# Fitting a nanobody to an arrestin-like domain

A protein surface that mixes charged side chains with threonines and hydrophobic groups poses a chemical problem: a binder must cover the nonpolar atoms while finding partners for the polar groups it takes out of water. The site studied here, formed by strands and adjoining loops, belonged to an arrestin-like N-terminal domain-containing protein from unclassified Planctomycetota. Every structure and binding effect described here was computed, not measured.

Target sequence: MAKLGIELNGNKTVFAPGEPVEGRIEWHLDANPTALELSLLWYTSGKGTRDVGLCGTHRVEHPGSFGSDNFRFTLPPGPYSFSGRLISLIWTLELTSTPGDETVRQEIVLSPTGKEITLPAISPMPSGQDEPS

Starting nanobody: EVQLQESGGGLVQAGGSLRLSCAASGSIKGFLRVGWYRQAPGKQREVVAVIKLGGSTSYVDSVKGRFTISRDNAKNTVYLQMNSLKPEDTAVYYCNVRLIGRPYRREWGKGTLVTVSS

Predicted structure:
């Protein structure tokens, strides 16, 4: 019963540029992995070609079958998170074990103000009311 | 959807070299992890080599120093260079990719046979 976990300090999930993303990873695995790797990355989701940026990596060599470790990343100036109907830009932390296939993810938001940005929806259908913001 | 096509297998004498290729039908920028696996007759499939998005690699001990995994994003291709081949390396070799997204996706190639004669 393998388990991986990511725990953000203060359960903070929304960040401004330059803010630290700090927390703790924890693991309880059935066997000793060679390594654990926590990656901070962004990707686009939606129509068209997926784009990805890797922004930081925290690696624990020979971690044993259980434990925890602290991490700290500094967020770059961009790109900013956004949610659109056709495409979204999503920041995530991803923790993986090697050689196994165990993985866990924690999404975060990078925005200019430290608050989430939502793009206006495109509403092709309903006769109902379009909502102003 | 990404399709994977492996090539480069064949018959080689011990001590020889082969280069396997895994060509993707689209961009490999979103490949978080690409692995080469192998399955010998009567054995379970085992991991051989892995390369991650950031370029870090890992290898099973029996191939360290002899095999090198690499990726070429411009050609949308992942390679396994196999040197100093031994009869124990005889197997069907598969590539496998893990794609970032919601949901998490994995794709396997169909495999390519490598036979190493003594």
């Amino acid at each position: 019963m393998a388990k991986l976990g990511i725990e953000l300090n203060g359960n903070k999930t929304v960040f401004a540029p330059g803010e630290p993303v700090e927390g703790r990873i924890e693991w309880h695995l059935d066997a000793n992995p060679t390594a654990l790797e926590l990656s901070l990355l962004w990707y686009t989701s939606g129509k068209g070609t997926r784009d990805v940026g890797l922004c930081g990596t925290h690696r624990v060599e020979h971690p044993g079958s259980f434990g925890s470790d602290n991490f700290r990343f500094t967020l770059p100036p961009g790109p900013y998170s956004f949610s659109g109907r056709l495409i979204s830009l999503i920041w995530t932390l991803e923790l993986t074990s090697t050689p196994g296939d165990e993985t866990v993810r924690q999404e975060i938001v990078l925005s200019p103000t430290g608050k989430e940005i939502t793009l206006p929806a495109i509403s092709p259908m309903p006769s109902g009311q379009d909502e102003p913001s | 959807e990404v399709q994977l096509q492996e090539s480069g297998g064949g018959l080689v004498q011990a001590g020889g070299s082969l280069r396997l290729s895994c060509a993707a039908s689209g961009s490999i920028k979103g490949f978080l992890r690409v692995g080469w696996y192998r399955q010998a007759p009567g054995k379970q499939r085992e991991v051989v080599a892995v390369i991650k998005l950031g370029g870090s690699t890992s290898y099973v001990d029996s191939v360290k120093g002899r095999f090198t995994i690499s990726r070429d994003n411009a050609k949308n291709t992942v390679y396994l260079q196999m040197n100093s081949l031994k009869p124990e390396d005889t197997a069907v070799y598969y590539c496998n990719v893990r794609l970032i997204g919601r949901p998490y996706r994995r794709e396997w190639g169909k495999g390519t046979l490598v036979t190493v004669s003594s």

Numbering is sequential along each chain and follows no antibody scheme. Each mutant was made from, and compared with, the best design so far, called the reference.

## Ser58→Gln

In the binder's second complementarity-determining loop (CDR2), Ser58 rested against target Thr98. Glutamine was predicted to weaken binding. It kept that contact, reached target Thr34 and hydrogen-bonded to target Arg59, but binder Arg33 traded its bonds to the target backbone at Pro99 and Gly100 for a bond at Ser97. That rearrangement may have outweighed the local gains.

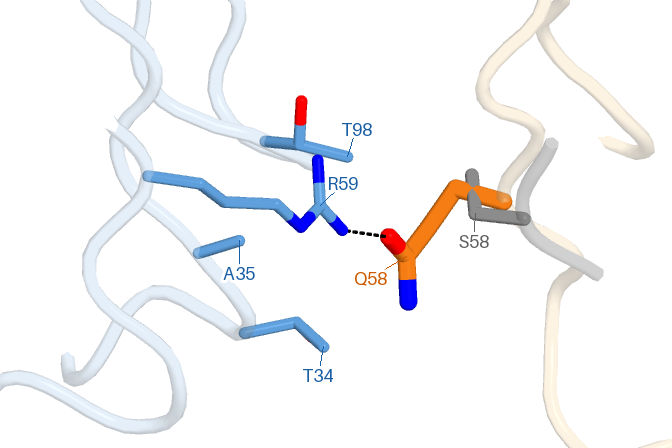
Ser58→Gln, with the old side chain gray, the new one orange, and target Thr34, Arg59 and Thr98 blue. Throughout, dashed lines are the polar contacts of just the one model drawn; the text counts only contacts that most of the models share.

## Leu53→Phe

Binder Leu53, also in CDR2, lay against target Leu54. The phenylalanine mutant was expected to be a much weaker binder. Its complex could not be modelled reliably, so a poor fit of the larger ring remained only a guess.

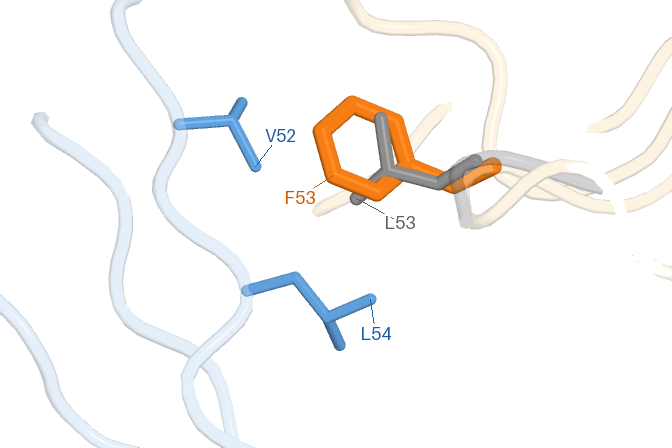
Leu53→Phe beside target Val52 and Leu54.

## Leu32→Lys

Leu32 in CDR1 made a nonpolar contact with target Leu41. Lysine here was expected to hurt badly. No dependable binding arrangement emerged, although placing a charge against a leucine would plausibly be costly.

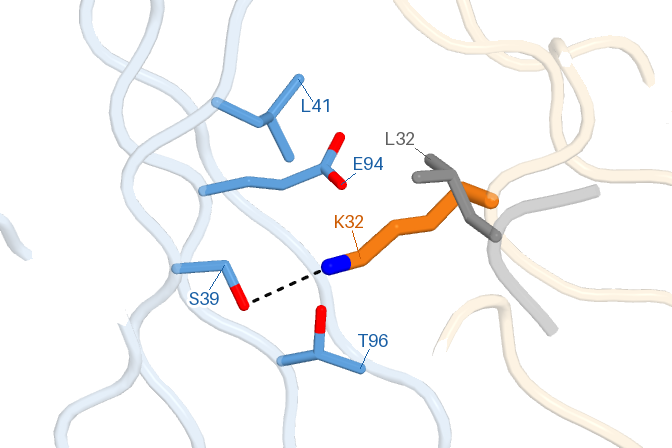
Leu32→Lys with target Ser39, Leu41, Glu94 and Thr96.

## Ser58→Asp

Aspartate replaced binder Ser58, the neighbor of target Thr98. This substitution was predicted to strengthen binding greatly, and the mutant became the reference. Asp58 formed a salt bridge with target Arg59. Since neutral glutamine had reached the same arginine without benefit, the negative charge probably made the difference.

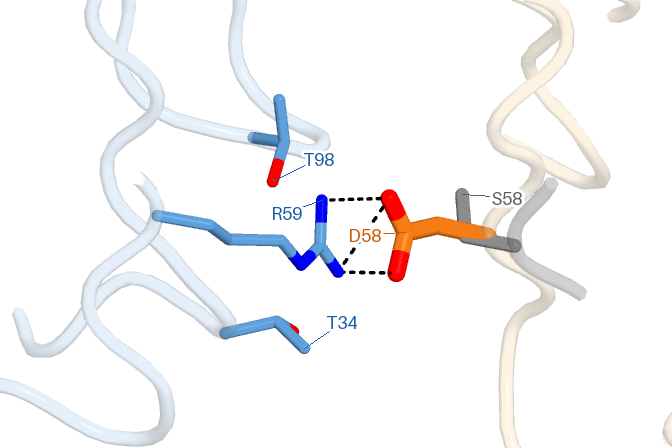
Ser58→Asp near target Thr34, Arg59 and Thr98.

## Arg33→Ser

Arg33 in CDR1 lay against target Asp101, formed a salt bridge with it and hydrogen-bonded to the backbone of target Pro99. Shortening it to serine was expected to reduce affinity. Ser33 made no lasting contact, and binder Arg98 also lost its bridge to Asp101. Serine apparently lacked the reach and charge to hold this loop.

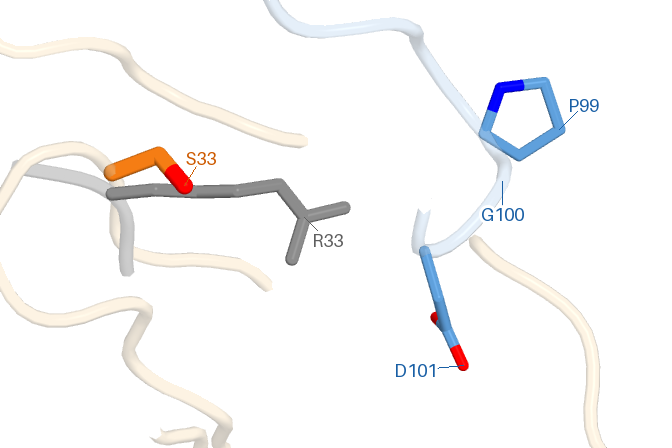
Arg33→Ser facing target Pro99, Gly100 and Asp101.

## Ile100→Val

Ile100 in CDR3 sat on target Leu41 and Tyr43, with a backbone hydrogen bond to target Arg50. Valine, one carbon smaller, was predicted to be harmful. It retained these contacts and added target Val52, but the salt bridges from binder Arg98 to target Asp101 and from binder Arg102 to target Glu107 disappeared. The loop may have resettled around the smaller side chain at its neighbors' expense.

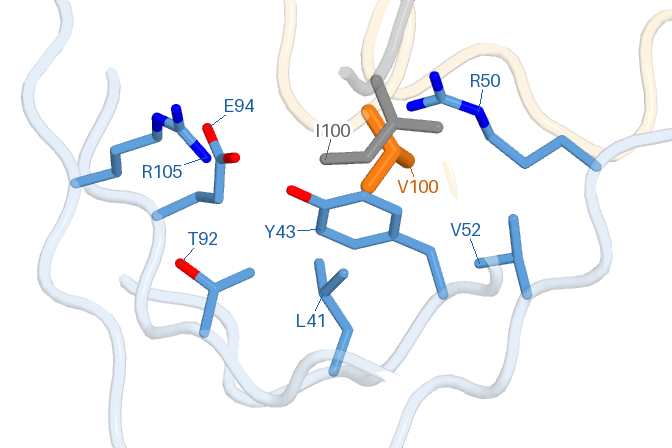
Ile100→Val among target Leu41, Tyr43, Arg50 and Val52.

## Lys52→Ser

Lys52 in CDR2 donated a hydrogen bond to target Thr96. With serine in its place, the nanobody was expected to be a weaker binder. Ser52 bonded to target Glu37 instead, while binder Arg33 rearranged and binder Ile100 left target Leu41. The new bond perhaps could not make up for the lost side-chain bulk.

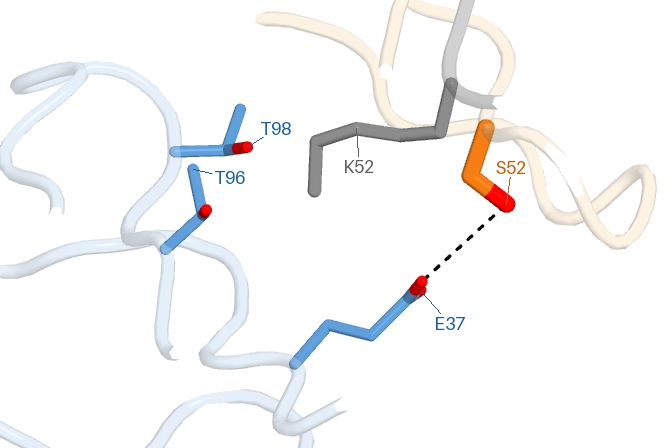
Lys52→Ser with target Glu37, Thr96 and Thr98.

## Arg33→Tyr

Tyrosine took the place of binder Arg33, the partner of target Pro99 and Asp101. It was predicted to weaken binding severely. The ring only grazed Asp101, replacing neither the salt bridge nor the backbone bond. Together with the serine mutant, this suggested that the position needed arginine's charge and hydrogen-bond donors, and that size alone would not do.

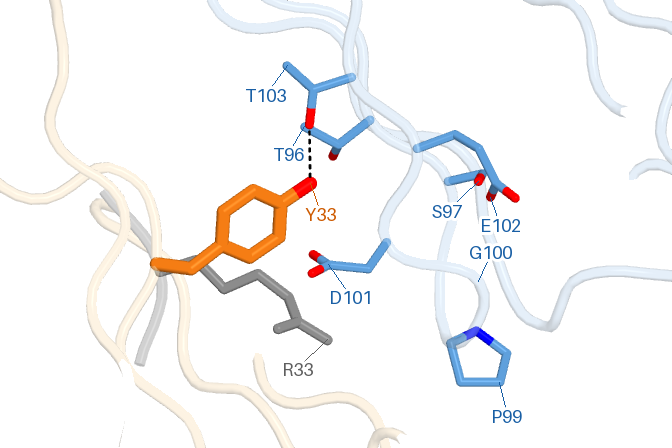
Arg33→Tyr near target Pro99, Gly100 and Asp101.

## Gly101→Ala

Gly101 in CDR3 hydrogen-bonded through its backbone to target Arg105. Adding alanine's methyl group was expected to hurt. The bond survived, but binder Arg33 lost its link to target Pro99, and binder Arg98 its packing against target Thr103. Local contacts did not explain the result, though glycine may have allowed a loop shape less accessible to alanine.

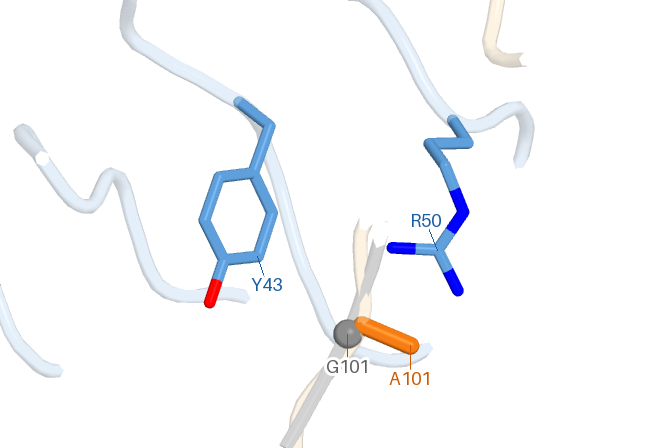
Gly101→Ala beside target Tyr43 and Arg50.

## Leu53→Glu

In the current reference, binder Leu53 touched target Val52. Glutamate was expected to reduce affinity sharply. It found no stable partner, and the nanobody shifted on the target. A carboxylate probably suited this nonpolar patch poorly, and the earlier phenylalanine result hinted that shape mattered too.

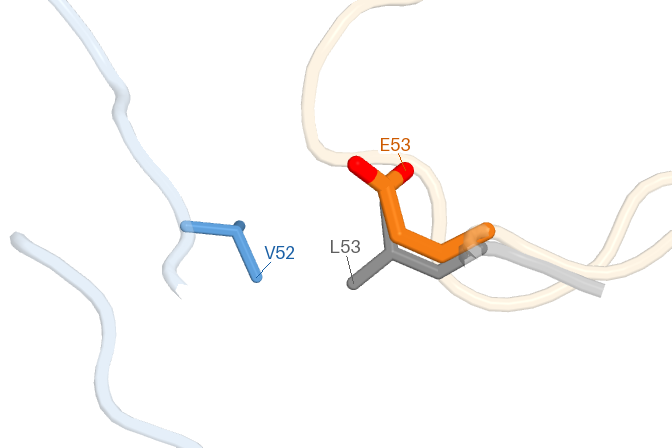
Leu53→Glu with target Val52.

## Asp58→Leu

Binder Asp58, paired with target Arg59, was exchanged for leucine, which has similar branching but no charge. The substitution was predicted to be very harmful. Leu58 leaned on target Thr98, and the salt bridge was gone. Of the four residues seen here, the predictions favored the only acidic one, again pointing to charge pairing.

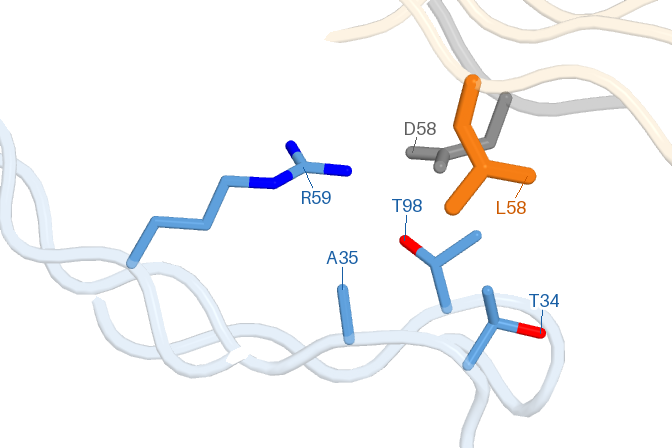
Asp58→Leu near target Thr34, Arg59 and Thr98.

## Gly54→Ser

Gly54 in CDR2 only brushed target Leu54. Serine was expected to help, and this mutant, still carrying Asp58, became the reference. The new hydroxyl hydrogen-bonded to target Glu37, and no other contacts changed. The likely benefit was a polar bond added without disturbing the existing ones.

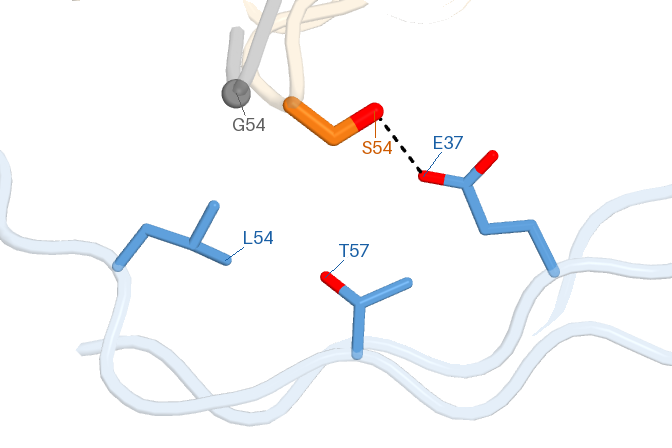
Gly54→Ser with target Glu37, Leu54 and Thr57.

## Arg102→Phe

Arg102 in CDR3 lay against target Ile90 and formed a salt bridge with target Glu107. Phenylalanine was predicted to weaken binding. It lost both contacts and merely skimmed target Arg50, while binder Gly101 and Tyr104 lost contacts with target Arg105. Arginine probably fitted because it offered both a nonpolar stem and a charged tip.

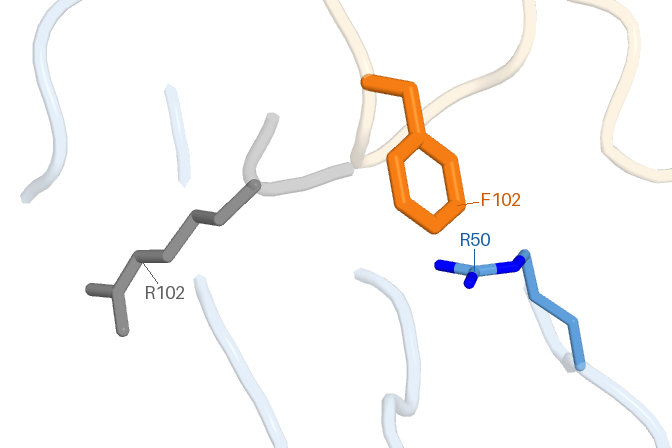
Arg102→Phe near target Arg50, with the old binder overlaid on the new pose.

## Arg98→His

Arg98 in CDR3 paired with target Asp101 and hydrogen-bonded to target Thr103. The histidine mutant was expected to be a weaker binder. His98 kept the hydrogen bond and touched Asp101, but made no salt bridge. Being shorter and mostly uncharged at neutral pH, histidine was presumably a poorer partner for the carboxylate.

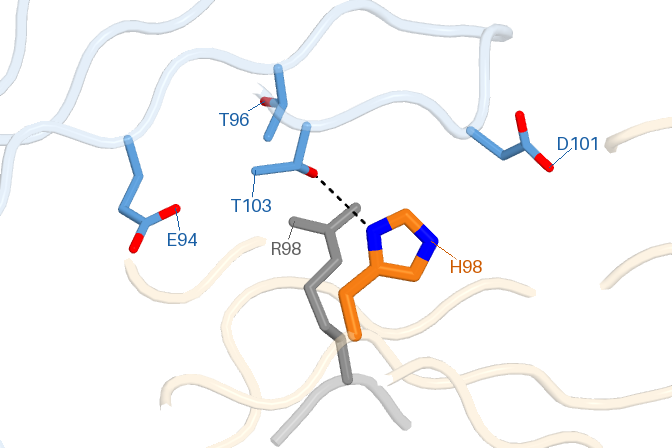
Arg98→His among target Glu94, Thr96, Asp101 and Thr103.

## Lys52→Leu

By this point, binder Lys52 made only glancing contact with target Glu37, Thr96 and Thr98. Leucine was expected to enhance affinity and was kept in the new reference. It settled against all three residues, probably covering their carbon atoms better than flexible lysine or small serine could, although serine had been tried before binder Ser54 was present. Binder Asp58 also gained contact with target Thr34, while coming close to the like charge of target Glu61.

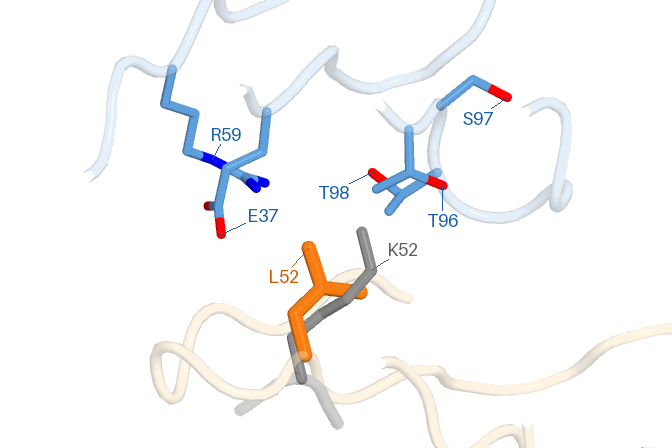
Lys52→Leu beside target Glu37, Thr96 and Thr98.

## The resulting design

The best design combined Lys52→Leu, Gly54→Ser and Ser58→Asp, all in CDR2. It was expected to be a much stronger binder than the starting nanobody, and its interface was modelled with confidence.

Final sequence: EVQLQESGGGLVQAGGSLRLSCAASGSIKGFLRVGWYRQAPGKQREVVAVILLSGSTDYVDSVKGRFTISRDNAKNTVYLQMNSLKPEDTAVYYCNVRLIGRPYRREWGKGTLVTVSS

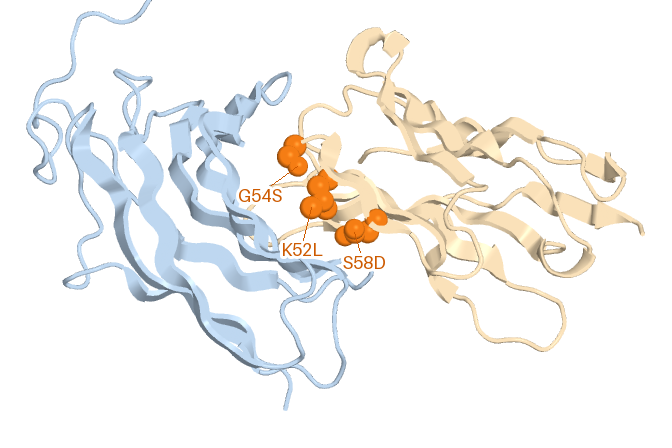
The final complex, with the target pale blue, the binder pale orange, and binder Leu52, Ser54 and Asp58 as orange spheres.

## What this target wants from a binder

The predictions favored matched charges at separate points across the site: aspartate at binder position 58 for target Arg59, arginines at binder positions 33 and 98 for target Asp101, and arginine at binder position 102 for target Glu107. Every substitution that broke one of these pairs was expected to hurt.

They also favored medium-sized aliphatic side chains, with binder Leu52 over target Thr96 and Thr98, binder Ile100 on target Leu41 and Tyr43, and leucines retained at binder positions 32 and 53. Binder position 54 did better with a small hydrogen-bond donor for target Glu37, and binder position 101 with glycine.

The models argued against lysine at binder position 32, glutamate or phenylalanine at 53, and shrinking to serine at 52 or valine at 100. They also warned against judging a substitution by its own contacts alone, since several mutants gained a local interaction, lost others elsewhere and were predicted to bind more weakly.